# Reading the interface of a minibinder for an FeS cluster biogenesis protein

The target is a bacterial FeS cluster biogenesis domain-containing protein. The starting design is a 76-residue minibinder with both helical and strand segments, and it has no reliably predicted position on the target. All structures and binding outcomes here are computed, not measured.

Target sequence: MPVVEVTESAAARIKQLLDREGRLTTHGLRMKVVGGGCSGLQYQLGFDERFGDADEVIEAGGVRVVVDEKSALYLSGSVLDYVDSLQESGFKIVNPNAKSSCGCGQSFGA

Starting binder: GPKEEMLRAADRRIDQFDLDEPHRFFFIFELRDKETGRDYQVKIEFERPKNGSLSKAEIKRRTRARIEAYFAARAQ

The two are predicted to dock like this:
Amino acid sequence: MPVVEVTESAAARIKQLLDREGRLTTHGLRMKVVGGGCSGLQYQLGFDERFGDADEVIEAGGVRVVVDEKSALYLSGSVLDYVDSLQESGFKIVNPNAKSSCGCGQSFGA
Amino acid sequence: GPKEEMLRAADRRIDQFDLDEPHRFFFIFELRDKETGRDYQVKIEFERPKNGSLSKAEIKRRTRARIEAYFAARAQ
């Protein structure tokens, strides 16, 4: 089972973005988890052409999604989706590891 | 109120971004709507121009717009 499940919608969007820049064959979408503590997790996504030996590379729908070893621990079991509606547009991450609480109720552990 | 609290939390999260990494186009983070108890995932998509740069100020401006849209939609 891949570290991150990539929906057909997300893969199609990644492919569109990479193809628009002529980078479909050389780049993938890197997902990085940053932040922590009571502030919770945050995610940075970008296109990257470097795939290290420790990276997890997920192939889906003709694109590659790349997750560094540290981020893979926090993203395990997540779903990367893309939504495009009148009220909401963009990549969406559903992360089962994101739910927890601290005394303030503003954070989650993962 | 809850909108202002969410805006302040977003600013604190954005201040932690490392904008020196290459190929950064998207920022996604979760904020709690304390009034409803629901989590709202802020999604900011940037298309980096070849000679342009990202700034935390621009990310904050777009994040504010997303949070305001969330509260407007919630009111419906």
């Amino acid at each position: 089972m891949p570290v991150v499940e990539v929906t057909e919608s997300a893969a199609a969007r990644i492919k569109q973005l990479l193809d628009r820049e002529g980078r479909l064959t050389t780049h993938g979408l890197r997902m990085k988890v940053v932040g922590g503590g009571c502030s919770g997790l945050q995610y940075q996504l970008g296109f990257d052409e470097r795939f290290g030996d420790a990276d997890e590379v997920i192939e889906a729908g003709g694109v590659r999604v790349v997750v560094d070893e540290k981020s893979a621990l926090y993203l395990s079991g997540s779903v990367l989706d893309y939504v495009d509606s009148l009220q909401e547009s963009g990549f969406k991450i559903v992360n089962p590891n994101a739910k927890s609480s601290c005394g303030c109720g503003q954070s989650f552990g993962a | 109120g809850p909108k202002e609290e969410m805006l302040r939390a977003a600013d604190r999260r954005i201040d932690q971004f490392d904008l020196d990494e290459p190929h950064r186009f998207f920022f996604i983070f979760e904020l709690r709507d304390k009034e409803t108890g629901r989590d709202y995932q802020v999604k900011i998509e940037f298309e980096r121009p070849k000679n342009g740069s990202l700034s935390k100020a621009e990310i904050k401006r777009r994040t504010r717009a997303r949070i305001e849209a969330y509260f407007a939609a919630r009111a419906q």

Each variant is built from the best design so far, called the reference, and compared with it. Mutations are always in the binder, and target residues are marked as such.

## 1. E30W and E47Y

The predicted effect of E30W with E47Y on binding is detrimental. Aromatic rings replace glutamates in the first strand and in a loop. Neither design docks convincingly, so contacts cannot explain the loss. The start remains the reference.

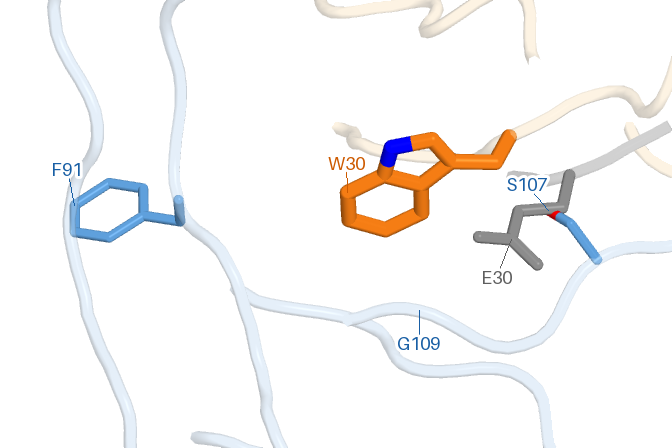
E30W near target F91, S107 and G109, with the old binder laid onto the new pose (old side chain gray, new one orange, target residues blue). Throughout, dashed lines are the polar contacts of just the one model drawn; the text follows the consensus of the predictions, so the two can differ.

## 2. F27I and K34P

Think of F27I with K34P as a predicted upgrade. The binder now takes a defined position, with I27 in its first strand resting against target Q42. Loop residue P34 makes no lasting contact. Isoleucine's preference for strands may help, although neither mutation is tested alone. Both carry forward.

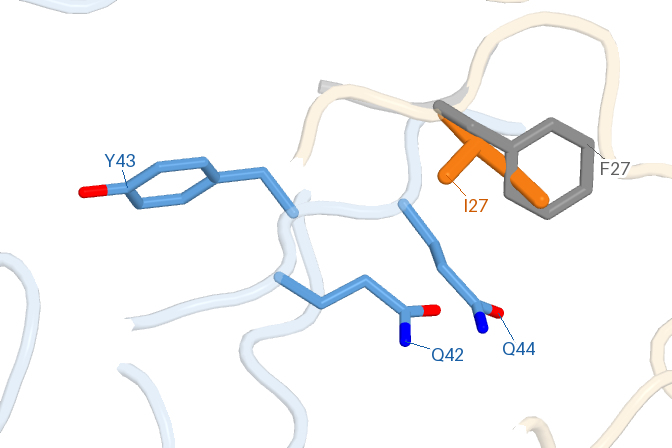
F27I beside target Q42, Y43 and Q44.

## 3. I28F and E30G

On this prediction, I28F with E30G would make binding weaker. In the reference, I28 and E30 form backbone hydrogen bonds with target Y43 and L41 respectively, joining strand to strand. I28 also nestles among target Y43, F91 and I93. The variant cannot be placed reliably: phenylalanine may crowd this patch, or flexible glycine may loosen the strand.

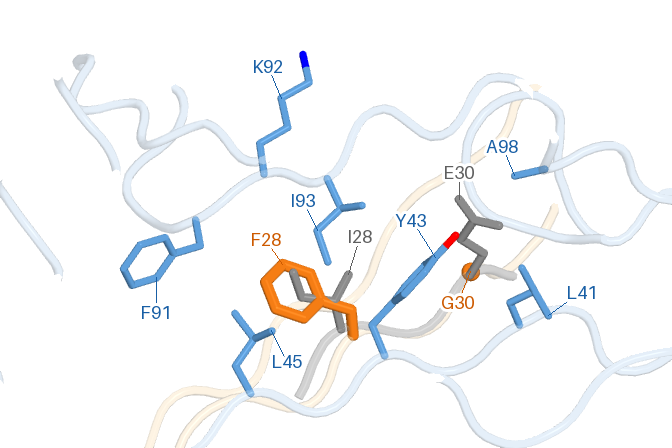
I28F and E30G with target L41, Y43, F91 and I93.

## 4. R13S and Q41E

For R13S with Q41E, the model expects binding to fall. In the reference, R13 on the first helix hydrogen-bonds to the backbone of target S39, and Q41 on the second strand to that of target I93. Serine has less reach, and glutamate lacks glutamine's donor group. Either change could explain why the variant has no settled position.

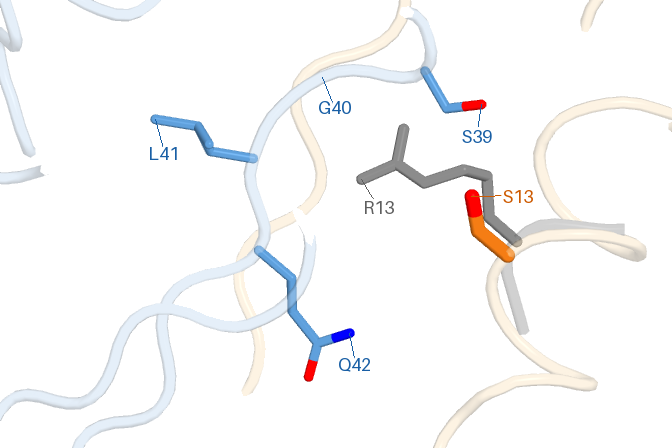
R13S near target S39 to Q42, with the variant laid onto the earlier pose.

## 5. R13S, E21R, P22Y and E30P

The variant with R13S, E21R, P22Y and E30P is predicted to perform far better than the reference. In the binder's loop, E21 only grazes target Q44, whereas R21 forms a salt bridge with target D48 and bonds to the backbone of target R50, despite nearby positive charges. Y22 lies against target G46, F47 and D48, where proline has no stable contact.

The binder shifts. S13 hydrogen-bonds to target Q42, and P30 trades a backbone bond for packing against target L41 and Y43. The newly engaged loop plausibly drives the gain, but no mutation is isolated. All four carry forward, including R13S, which also belongs to a losing pair.

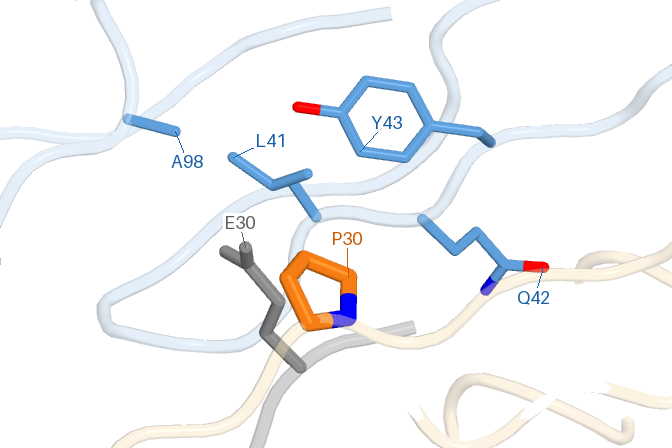
E30P with target L41, Q42, Y43 and A98.

## 6. F25V and P30V

The computed effect of F25V with P30V is strongly detrimental. Either residue at binder position 25 only brushes target L45 and G46. V30 restores the backbone bond to target L41, while K43 loses its packing against target E88. These modest changes do not explain so large a drop.

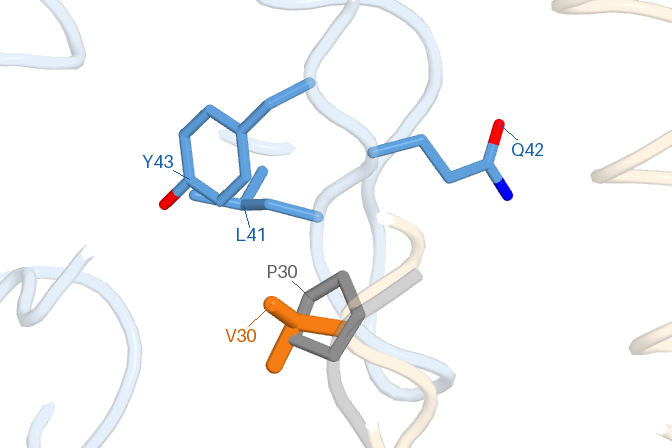
P30V with target L41, Q42 and Y43.

## 7. I27K and F29Y

Think of I27K with F29Y as roughly neutral for predicted binding. Binder position 27 makes only glancing contact before and after, and either ring at 29 leans on target Q42. This polar surface seems to tolerate more polar partners. The reference is unchanged.

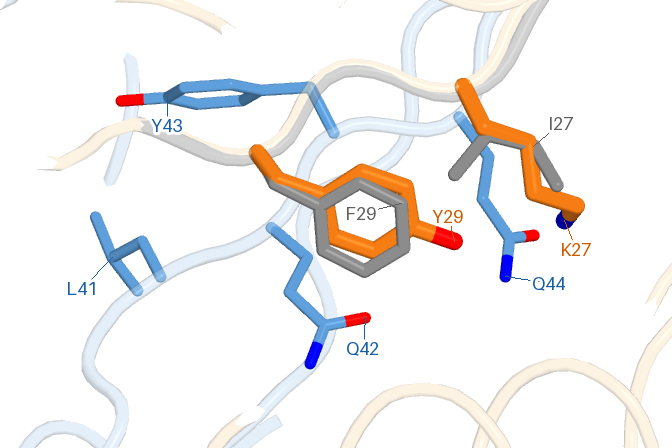
I27K and F29Y along target L41 to Q44.

## 8. R21M and R32E

On this prediction, R21M with R32E would make binding much weaker. Uncharged M21 gives up arginine's links to target D48 and R50. Nearby, Y22 leaves target F47 and H23 loses its hydrogen bond to target R23. Since R32 only skims target K99 to begin with, disruption around the loop is the likelier cause.

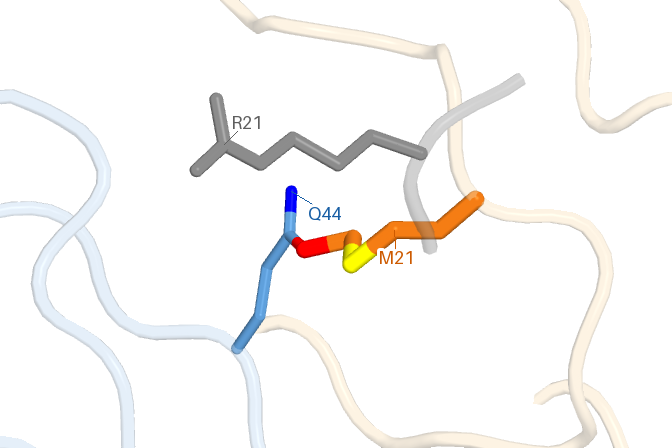
R21M near target Q44, with the old binder laid onto the new pose.

## 9. R24L, F26L, I27L and K43F

For R24L, F26L, I27L and K43F together, the model expects binding to fall. L24 loses the salt bridge to target E21, and F43 the one to target E88. F26 fills a hydrophobic patch of target L29, L45, F47 and F91, of which the smaller leucine reaches only L45 and F91. These losses apparently outweigh L27's new contact with target Q44.

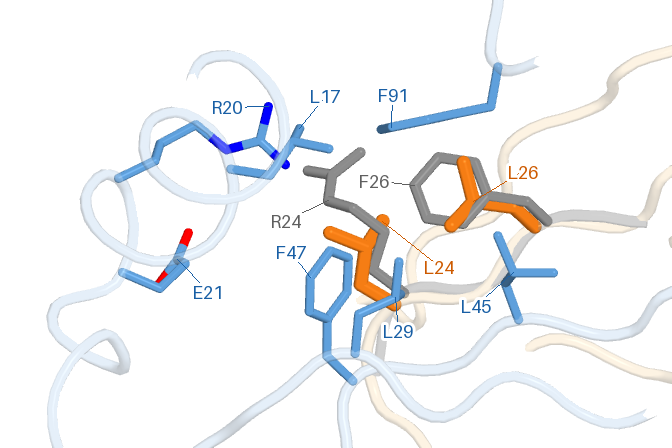
R24L and F26L with target L17, E21, L29, L45, F47 and F91.

## 10. Q41F and K43L

The Q41F and K43L variant is predicted to perform worse than the reference. F41 touches target K92 and I93 but cannot keep glutamine's hydrogen bond, and L43 forfeits the salt bridge to target E88. On the binder's second strand, nonpolar contact seems a poor substitute for polar bonds.

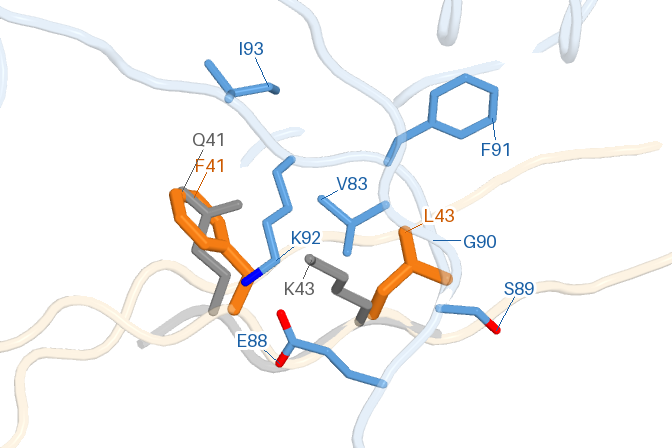
Q41F and K43L with target E88 to I93.

## 11. P30Y and K43E

The modelled effect of P30Y with K43E is about neutral. Y30 regains the backbone bond to target L41 and touches target A98. E43 loses the salt bridge but hydrogen-bonds to the backbone of target F91. Neither proline nor lysine looks indispensable, although opposing effects could be cancelling. The reference stays.

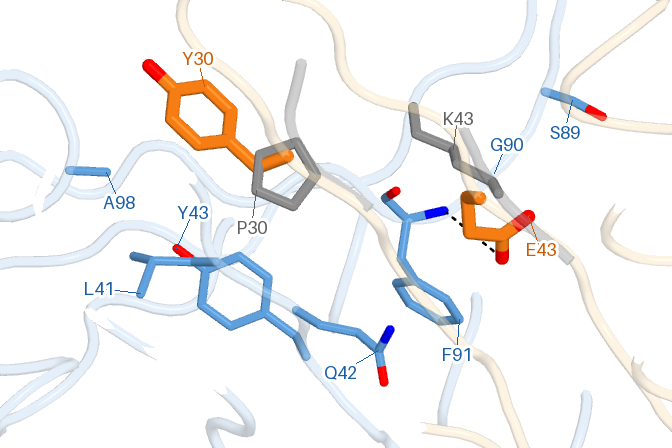
P30Y and K43E with target L41, Y43, G90, F91 and A98.

## 12. R21D, H23Y, F26Y and F29N

Think of R21D, H23Y, F26Y and F29N as a large predicted downgrade. D21 disengages, possibly repelled by target D48, and Y23 lacks histidine's hydrogen bonds to target E21 and R23. As the binder shifts, Y26 bonds to the backbone of target F91 but leaves target L29 and F47. N29 still meets target Q42. Several losses may add up here.

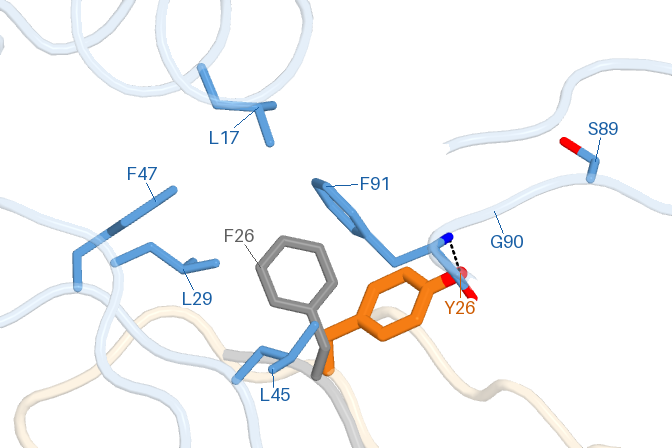
F26Y among target L29, L45, F47, G90 and F91.

## 13. A10T and I28Q

On this prediction, A10T with I28Q would make binding weaker. On the helix, T10 gains a hydrogen bond to target Q42. Q28 keeps the strand pairing and bonds to the backbone of target F91, but loses isoleucine's packing against target Y43, L45, F91 and I93. The new bonds probably cannot repay the lost hydrophobic burial.

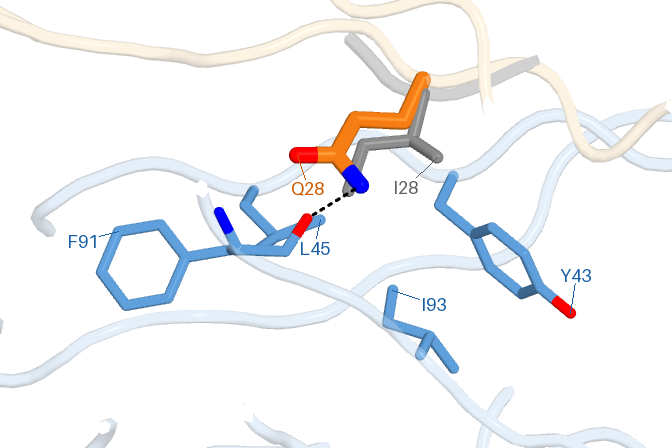
I28Q with target Y43, L45, F91 and I93.

## 14. M6R and F26N

For M6R with F26N, the model expects binding to fall. Position 6 on the binder's helix hardly reaches target S39 either way. Small, polar N26 holds on to target L45 but loses target L29, F47 and F91, which points to the missing ring as the likely cause.

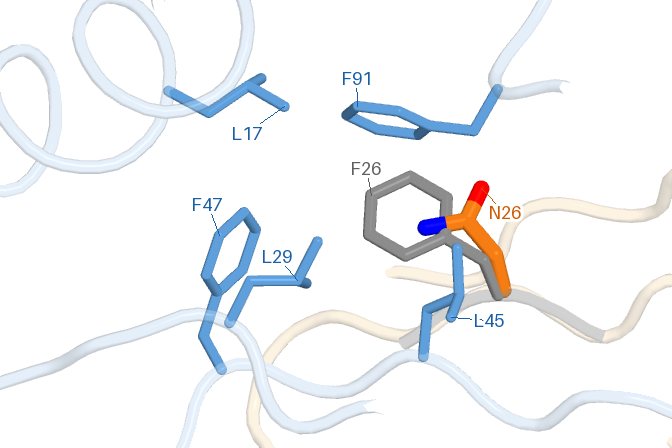
F26N with target L17, L29, L45, F47 and F91.

## 15. A10Y and H23W

The A10Y and H23W variant is expected to perform worse than the reference. Y10 merely grazes target G40, L41 and Q42. W23 covers the same residues as histidine but loses the hydrogen bonds to target E21 and R23, suggesting that polar fit matters more here than ring size.

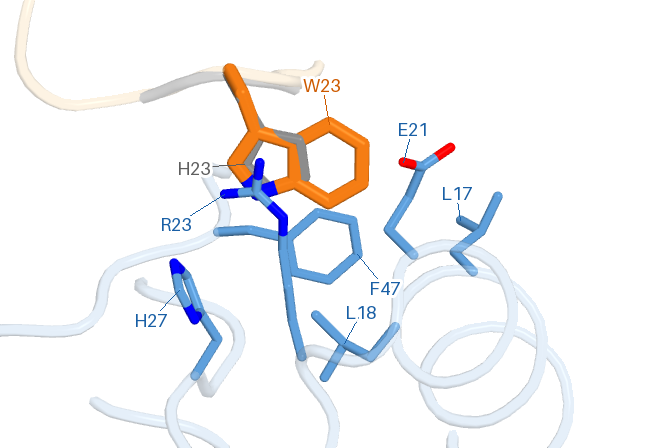
H23W with target E21, R23 and F47.

## 16. A10G, S13N, F26I and R32L

The predicted effect of A10G, S13N, F26I and R32L is detrimental. N13 adds contact with target V34, and L32 settles against target K99. However, I26 retains only target L45 and F91 from the hydrophobic patch. Its smaller surface may be the cost, or G10 may destabilize the helix.

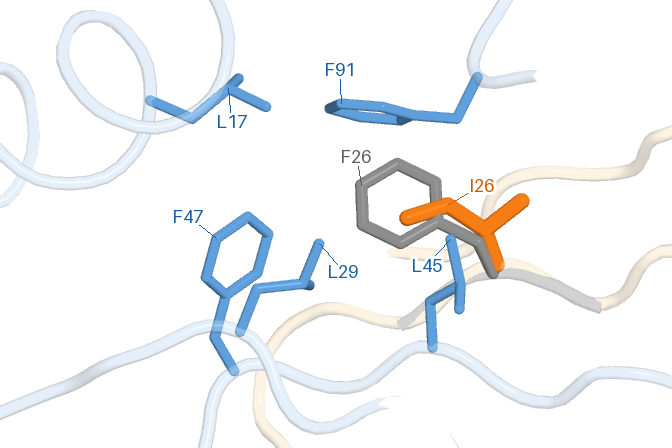
F26I with target L17, L29, L45, F47 and F91.

## 17. R21W and F25S

Think of R21W with F25S as a predicted upgrade. Where F25 scarcely meets the target, S25 hydrogen-bonds to target Q44 and the backbone of target L45. W21 bonds to target R50 through its own backbone, giving up the salt bridge but also removing a positive charge from beside target R30 and R50.

The binder shifts: F17 moves onto target V34 and Q42, and D18 bonds to target K32, while F26 leaves target L29. New polar bonds and reduced repulsion may both contribute. Both mutations are kept.

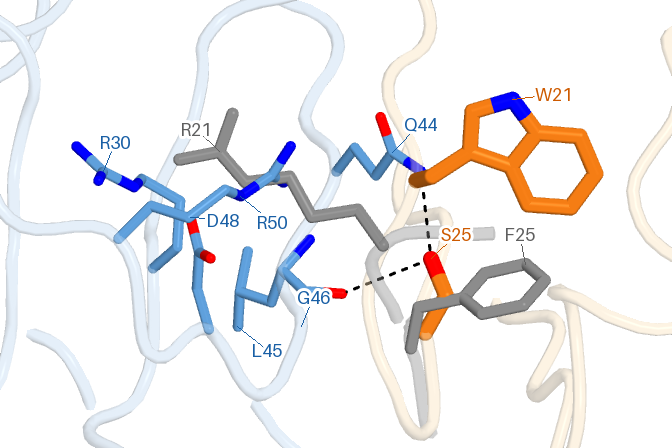
R21W and F25S with target R30, Q44, L45, D48 and R50.

## The best design

Variant 17 is the best overall and is predicted to bind far better than the start, with a confidently modelled interface. Relative to the start, it carries R13S, E21W, P22Y, F25S, F27I, E30P and K34P.

Final binder: GPKEEMLRAADRSIDQFDLDWYHRSFIIFPLRDPETGRDYQVKIEFERPKNGSLSKAEIKRRTRARIEAYFAARAQ

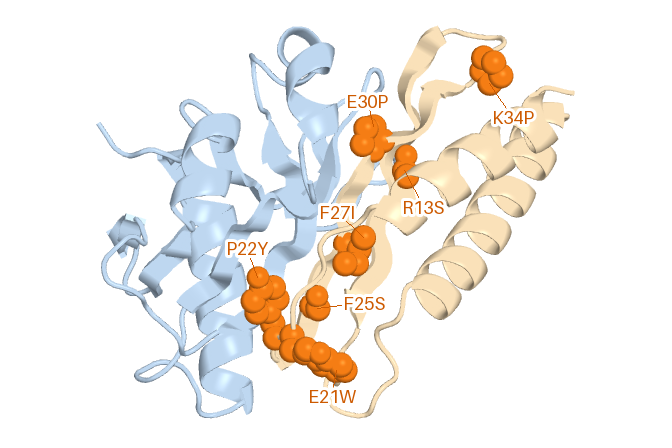
The final complex, with the target pale blue, the binder pale orange and side chains that differ from the start as orange spheres.

## What this target wants

The predictions favor a binder strand that pairs with target Y43, L45 and F47 through the backbones of binder residues 28, 26, 24 and 23. Because mutations always come in groups, the side-chain preferences are inferences.

At the center, hydrophobic F26 and I28 are favored against target L45 and F91. Every variant replacing either fares worse, even with another nonpolar residue.

Around them, the predictions favor polar partners: H23 for target R23, R24 for target E21, S25 for target Q44 and S13 for target Q42. Binder position 43 also seems best kept polar, with lysine reaching target E88. In the loop, Y22 supplies broad packing, and arginine or tryptophan at 21 maintains a link to target R50. Binder positions 27 and 29 allow some variation, while 30 depends on context.

The changes to avoid are those seen in variants with weaker predicted binding: methionine or aspartate at binder position 21, larger rings at 23, and hydrophobic replacements that remove polar bonds at 24, 41 and 43.